# Reshaping an antibody against a sulfur carrier protein

The starting design was an antibody Fv whose heavy chain (HC) and light chain (LC) sat across the strands, helices and tail of the molybdopterin synthase sulfur carrier subunit from Planctomycetota. All structures and binding effects here were computed, and none was measured.

Target: MKLTLEWMSQLRVAAGTALQVLDCPDGVHLTEALEQAIAELPDDRSEALRPLVLVDGRRVSALLVALDGVQVLTDGNPELRPGSTLVLSSPIAGG

Starting design: VH: EVQLQQSGPELVKPGASVKISCKASGYVSIFDHFNWMKQSPEKSLEWIGEIMLFFGITTDNQKFKAKATLTVDKSSSTAYMQLKSLTSEDSAVYYCARDLADYWGQGTSVTVSS VL: DIVLTQSPASLAVSLGQRATISCRASESVRKNLLNFLQWYQQKPGQPPKVLIYAADNLESGVPARFSGSGSGTDFSLNIHPVEEDDIAMYFCQQHVAAPLTFGGGTKLEIK

Computed backbone of the complex, before any changes:
Amino acid sequence: MKLTLEWMSQLRVAAGTALQVLDCPDGVHLTEALEQAIAELPDDRSEALRPLVLVDGRRVSALLVALDGVQVLTDGNPELRPGSTLVLSSPIAGG
Amino acid sequence: EVQLQQSGPELVKPGASVKISCKASGYVSIFDHFNWMKQSPEKSLEWIGEIMLFFGITTDNQKFKAKATLTVDKSSSTAYMQLKSLTSEDSAVYYCARDLADYWGQGTSVTVSS
Amino acid sequence: DIVLTQSPASLAVSLGQRATISCRASESVRKNLLNFLQWYQQKPGQPPKVLIYAADNLESGVPARFSGSGSGTDFSLNIHPVEEDDIAMYFCQQHVAAPLTFGGGTKLEIK
Repeated sequence: MKLTLEWMSQLRVAAGTALQVLDCPDGVHLTEALEQAIAELPDDRSEALRPLVLVDGRRVSALLVALDGVQVLTDGNPELRPGSTLVLSSPIAGG
Repeated sequence: EVQLQQSGPELVKPGASVKISCKASGYVSIFDHFNWMKQSPEKSLEWIGEIMLFFGITTDNQKFKAKATLTVDKSSSTAYMQLKSLTSEDSAVYYCARDLADYWGQGTSVTVSS
Repeated sequence: DIVLTQSPASLAVSLGQRATISCRASESVRKNLLNFLQWYQQKPGQPPKVLIYAADNLESGVPARFSGSGSGTDFSLNIHPVEEDDIAMYFCQQHVAAPLTFGGGTKLEIK
């Protein structure tokens, strides 16, 4: 199934792209989709991006995630649907 | 492709306030930030702050916290910056920019003169 | 605040030669193996335009005669060969930490 990821702010810089289209197994969950997205990038980008997104197979607590442009995911690891869009951002820390 | 359109130039007296607008056209993401910058006549650039369009959450440069107030209208994809208690030191070109300042509006000239 | 110091403040270069602009940060702008430093070009009467992101990555549509280098605290923008269209102000900017800060700028002229 096809998913679209939008990498924003520092994540866009780390990923080296604003948009990424994935072809994932049906029934993929959020963290598995993120793992696949990171792994499909060049090695230097994957290495830079991973610690901003995932720690021990779980999303980083500071990571902002929105599903289908509007649904902010405060926590959890939902199963994704075909054609879903994810928007991912990492806020710049104050000070 | 995002385009940012800013409001027109302002000529104002000391002590007045102005409100500058920045309207985004095209795709705008739920986590988009609008950044505001001041460019003084000596051409140095200063970051005033940023605001998330959909949530109204701000990160302010402490230097400008008493001078500038950032707001948004998500229904029109427009960010606003209000500058208050204007002095000649506030005369500058003010820019809005998307996200990590990768695309900038055309600028708004503010001139404070007696 | 992270202070960015550019040098020189003004630079005059012959057409076809090399221009080199330096940017030094008061603190490292490197986080998670990336340098959060951008270079901008600003022509008279225009807003700044991104040339280089992450210190050494060329923005789409920017000519290959622009290049960036450096890591941590010391960075350079290189223009070779310099063309007439390159007459502008150049700024570095960090976005590793708020407040975002800019260098003081470098004016490039053709002699």

Numbering is sequential along each chain, and residues without an HC or LC label are the target's. HC I30 and HC F31 covered a hydrophobic patch around A66 and V87, while HC D99 hydrogen-bonded to S9 and paired with R12. The LC lay against the helices and reached the tail at I92 and A93.

## Round 1: HC 30 and LC 100

Given I to S at HC position 30 and L to F at LC position 100, the binder was predicted to bind worse. Serine gave up isoleucine's packing against A66, G69, V70 and V87, making a backbone hydrogen bond to E6 instead. Phenylalanine met I92, as leucine had. Lost hydrophobic cover was a plausible cause, and the start remained the working design.

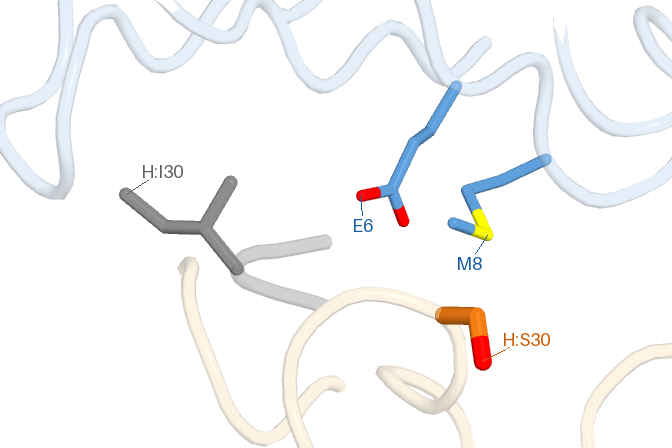
I to S at HC position 30 near E6 and M8, with the old binder overlaid on the new pose (old side chain gray, new orange, target blue). Each close-up shows one of several predicted models, with close polar atoms joined by dashes; the description keeps to bonds found in a majority of the models.

## Round 2: LC 34 and LC 57

With L to R at LC position 34 and N to H at LC position 57 in place, modelled binding weakened. Arginine lost leucine's contact with V13 and brought positive charge close to R45, while histidine lost asparagine's hydrogen bond to R45. Either could have hurt, and both were dropped.

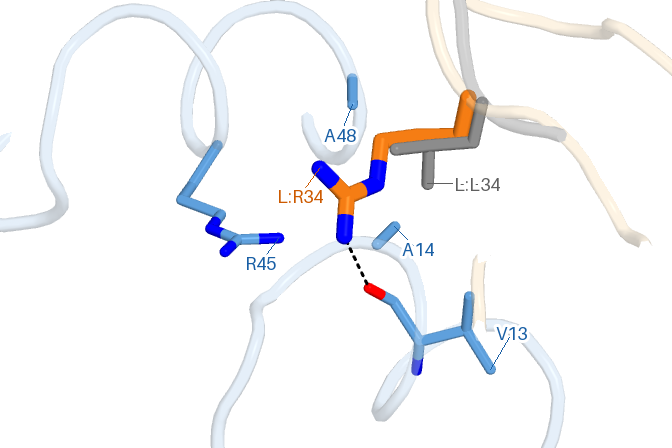
L to R at LC position 34, with V13, A14, R45 and A48.

## Round 3: LC 57 and LC 97

Next came N to R at LC position 57 and A to M at LC position 97; the binder was now predicted to bind more readily. Asparagine had hydrogen-bonded to R45. The longer arginine lay against R45, formed a salt bridge with D44 and hydrogen-bonded to the V13 backbone, which may have outweighed the like charges. Methionine, like alanine, only grazed I92 and A93. Both mutations entered the working design.

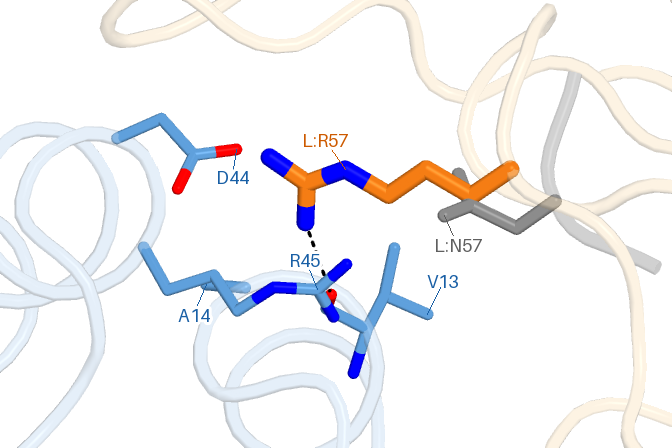
N to R at LC position 57, with V13, A14, D44 and R45.

## Round 4: HC 100 and LC 100

With L to V at HC position 100 and L to N at LC position 100 installed, the binder was computed to be about equivalent. Valine kept the contact with S9, while asparagine largely let go of I92, suggesting that this particular LC contact mattered little. Neither was kept.

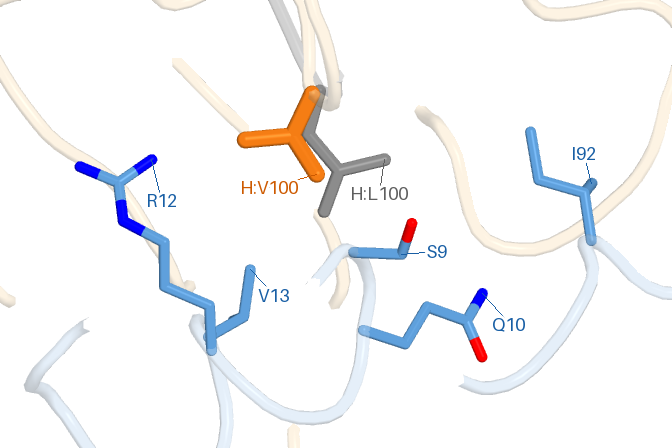
L to V at HC position 100, with S9, Q10, R12, V13 and I92.

## Round 5: HC 100 and HC 101

The prediction for L to I at HC position 100 and A to L at HC position 101 was a probable gain in affinity. Leucine had rested on S9, and isoleucine also reached R12 and V13, perhaps because its branching suited the helix surface. HC 101 made no lasting target contact before or after, though an indirect contribution was possible. Both were carried forward.

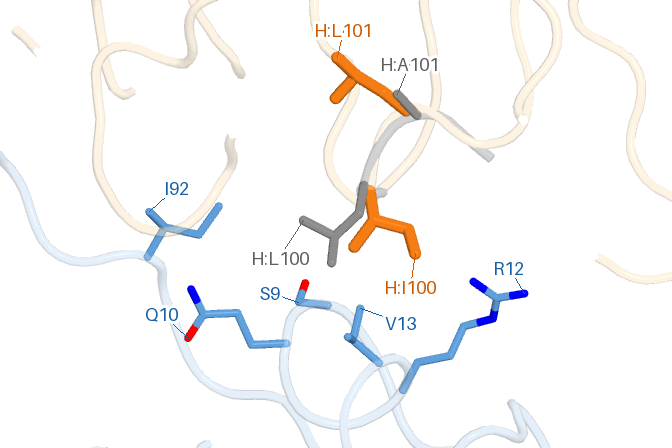
L to I at HC position 100 and A to L at HC position 101, with S9, R12 and V13.

## Round 6: HC 30 and HC 99

Combining I to L at HC position 30 with D to N at HC position 99 was a predicted setback. Leucine lost touch with V87. Asparagine, similar in shape to aspartate but uncharged, lost the hydrogen bonds to S9 and only brushed M8. Both losses may have counted, and the pair was discarded.

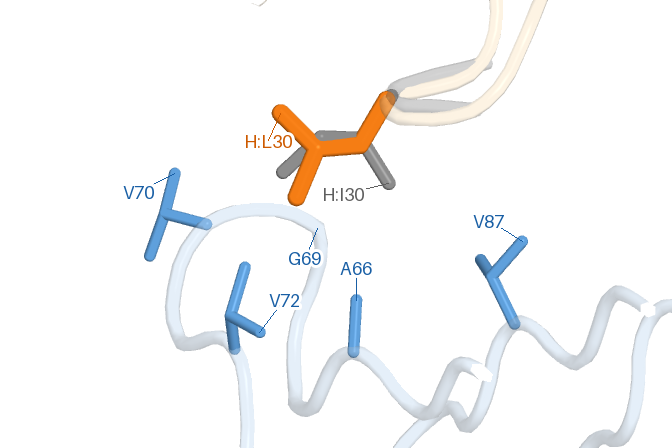
I to L at HC position 30, with A66, V70 and V87.

## Round 7: HC 29 and LC 33

Given S to G at HC position 29 and L to F at LC position 33, the binder was expected to bind less well. Glycine, having no side chain, lost serine's hydrogen bond to E6 and its contact with M8. Phenylalanine lay against E47 as leucine had, making glycine the likelier cause. The working design stood.

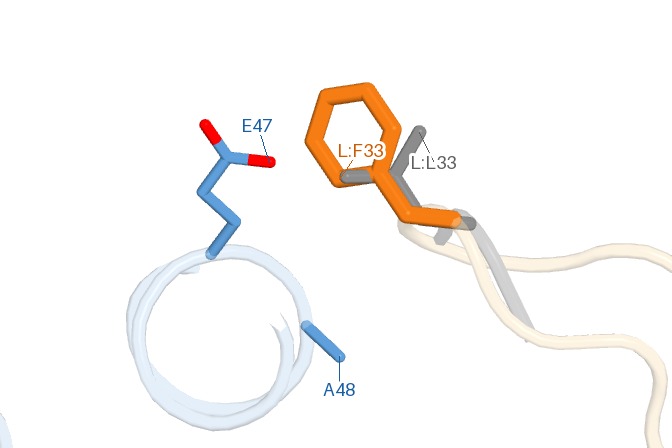
L to F at LC position 33, with E47 and A48.

## Round 8: HC 31 and HC 99

With F to H at HC position 31 and D to Y at HC position 99 in place, predicted binding was far worse. Phenylalanine had spanned L64, V65, A66, V72, V87 and S89, whereas the more polar histidine held only V87. Tyrosine traded the S9 hydrogen bonds for packing against M8 and R12. The two effects could not be separated, and neither mutation was kept.

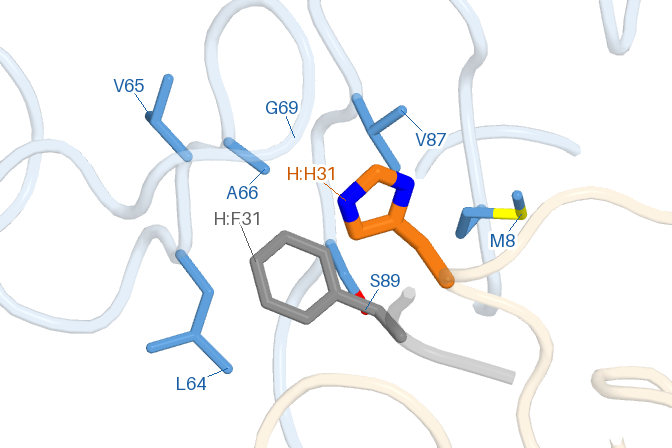
F to H at HC position 31, with L64, V65, A66, V87 and S89.

## Round 9: HC 30 and LC 34

After I to Y at HC position 30 and L to I at LC position 34, the binder was modelled to bind much as before. Tyrosine stayed on A66 and V87 and exchanged V70 for G69, so the patch apparently had room for a ring. The LC isoleucine kept A14 and A48 but lost V13. The working design was unchanged.

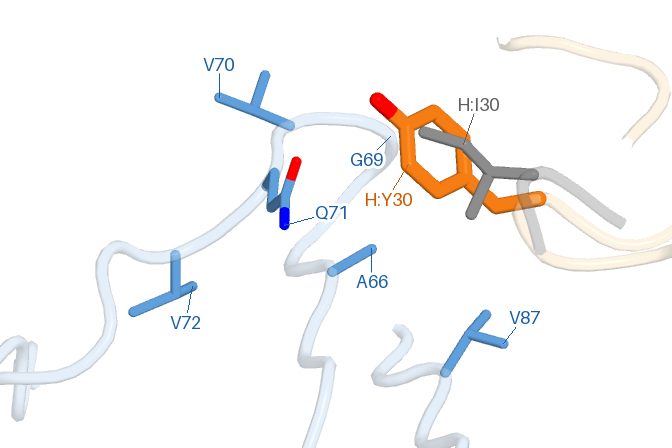
I to Y at HC position 30, with A66, G69, V70 and V87.

## Round 10: HC 99 and LC 100

With D to L at HC position 99 and L to A at LC position 100 installed, the binder was predicted to be far inferior. The HC leucine touched M8, but its nonpolar side chain could not hydrogen-bond to S9. Alanine lost an already faint contact with I92, and elsewhere the hydrogen bonds from LC K31 to Q10 and LC A98 to A93 disappeared. Both mutations were dropped.

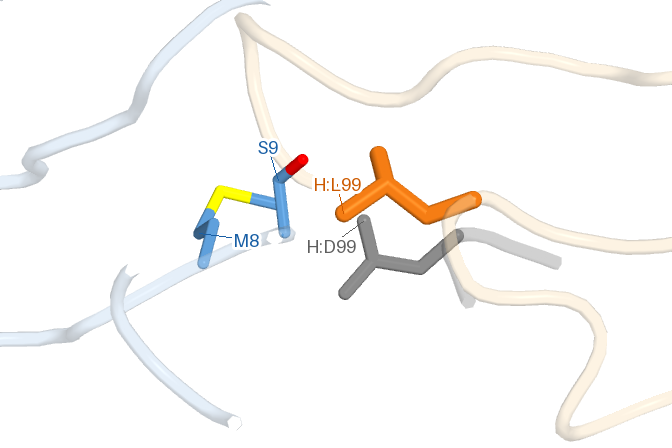
D to L at HC position 99, with M8 and S9.

## Round 11: HC 29

The computed verdict on S to R at HC position 29 was probably no real difference. Arginine replaced the hydrogen bond to E6 with a salt bridge and still touched M8. One polar link to E6 seemed about as useful as the other, and serine stayed.

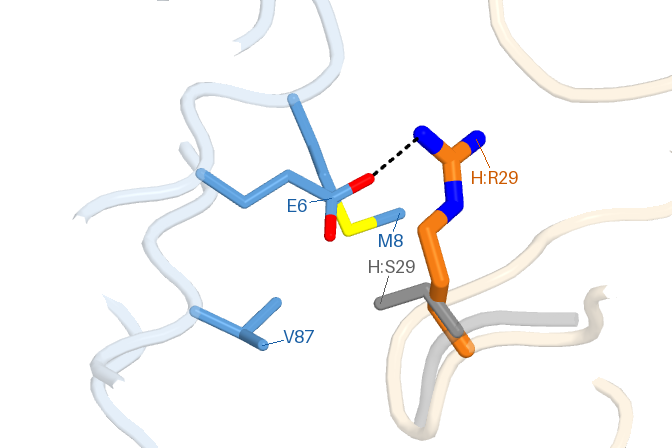
S to R at HC position 29, with E6, M8 and V87.

## Round 12: HC 31 and HC 100

Pairing F to S at HC position 31 with I to V at HC position 100 was predicted to be a wash. Serine surrendered most of phenylalanine's packing, and valine lost V13. However, HC S31 and the backbone of HC I30 formed new hydrogen bonds to E6, so a resettled loop may have compensated. Neither mutation went forward.

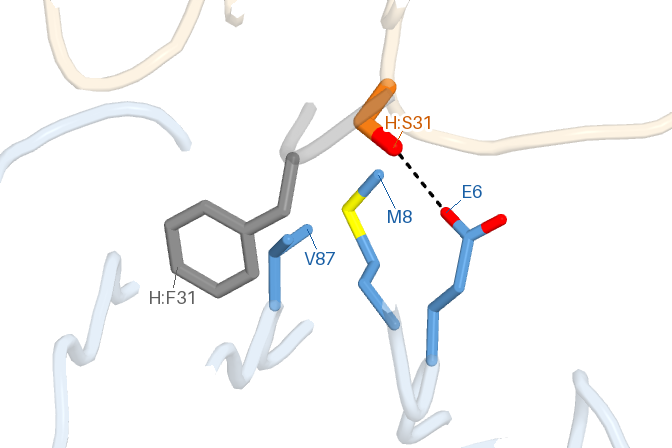
F to S at HC position 31 near E6, M8 and V87, with the old binder overlaid on the new pose.

## Round 13: HC 29 and HC 99

Given S to F at HC position 29 and D to F at HC position 99, the binder was expected to bind far worse. Both rings found surfaces to rest on, including M8, but the hydrogen bonds to E6 and S9 vanished. Nonpolar bulk appeared a poor substitute on this polar stretch, and the pair was discarded.

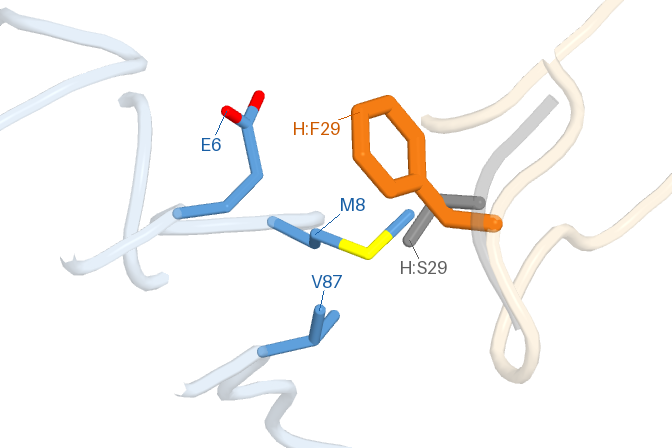
S to F at HC position 29, with E6, M8 and V87.

## Round 14: LC 98

With A to T at LC position 98 in place, the target was predicted to be engaged better than by the working design. Threonine preserved the backbone hydrogen bonds with A93 and G95 and added packing against I92. This mutation came alone, so the gain was its own, probably through that added contact. It was kept.

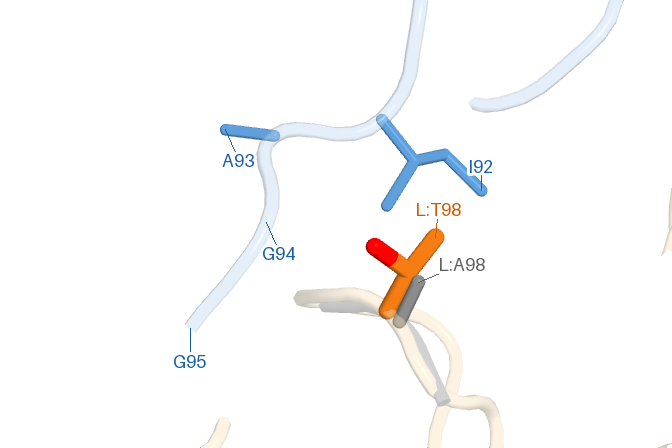
A to T at LC position 98, with I92, A93, G94 and G95.

## Round 15: LC 33 and LC 98

After L to R at LC position 33 and T to H at LC position 98, modelled binding stayed about the same. Histidine reproduced threonine's contacts with the tail. Arginine added a salt bridge to E47, perhaps offset by LC N32 leaving P51. Neither was adopted.

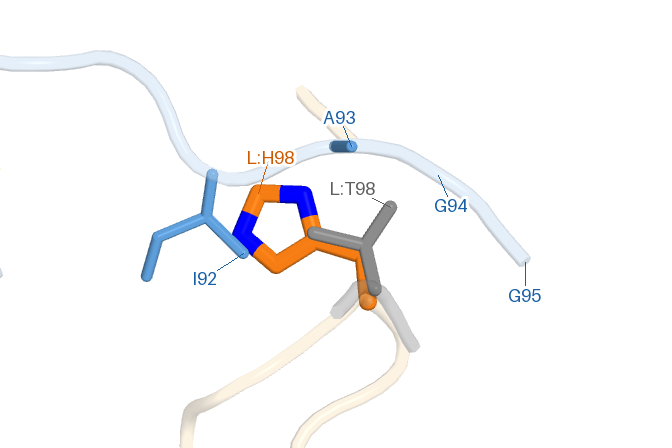
T to H at LC position 98, with I92, A93, G94 and G95.

## What this target wants

The best design carried HC I100, HC L101, LC R57, LC M97 and LC T98. It was predicted to bind far better than the start, with a confidently modelled interface.

Final design: VH: EVQLQQSGPELVKPGASVKISCKASGYVSIFDHFNWMKQSPEKSLEWIGEIMLFFGITTDNQKFKAKATLTVDKSSSTAYMQLKSLTSEDSAVYYCARDILDYWGQGTSVTVSS VL: DIVLTQSPASLAVSLGQRATISCRASESVRKNLLNFLQWYQQKPGQPPKVLIYAADRLESGVPARFSGSGSGTDFSLNIHPVEEDDIAMYFCQQHVMTPLTFGGGTKLEIK

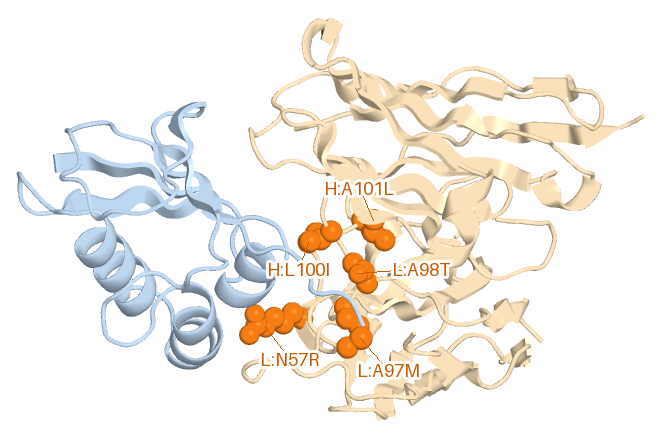
The final complex, with the target pale blue, the binder pale orange and side chains that differ from the start as orange spheres.

On the HC, the predictions favored aspartate at position 99, hydrogen-bonded to S9. Every design that replaced it fared worse, and far worse with leucine or an aromatic ring, although each carried a second mutation. They also favored a polar partner for E6 at HC 29 and, with leucine beside it, isoleucine at HC 100. Hydrophobic residues at HC 30 and HC 31 covered the strand patch, though serine at HC 31 was tolerated when the loop found new bonds to E6.

On the LC, the predictions favored arginine at position 57 reaching D44, introduced together with methionine at LC 97, and an aliphatic residue at LC 34. LC 98 did best with a side chain large enough to meet I92 while its backbone paired with the tail. The changes to avoid, as far as paired mutations could show, were glycine or phenylalanine at HC 29, positive charge near R45 without an acidic partner, and above all the loss of aspartate at HC 99.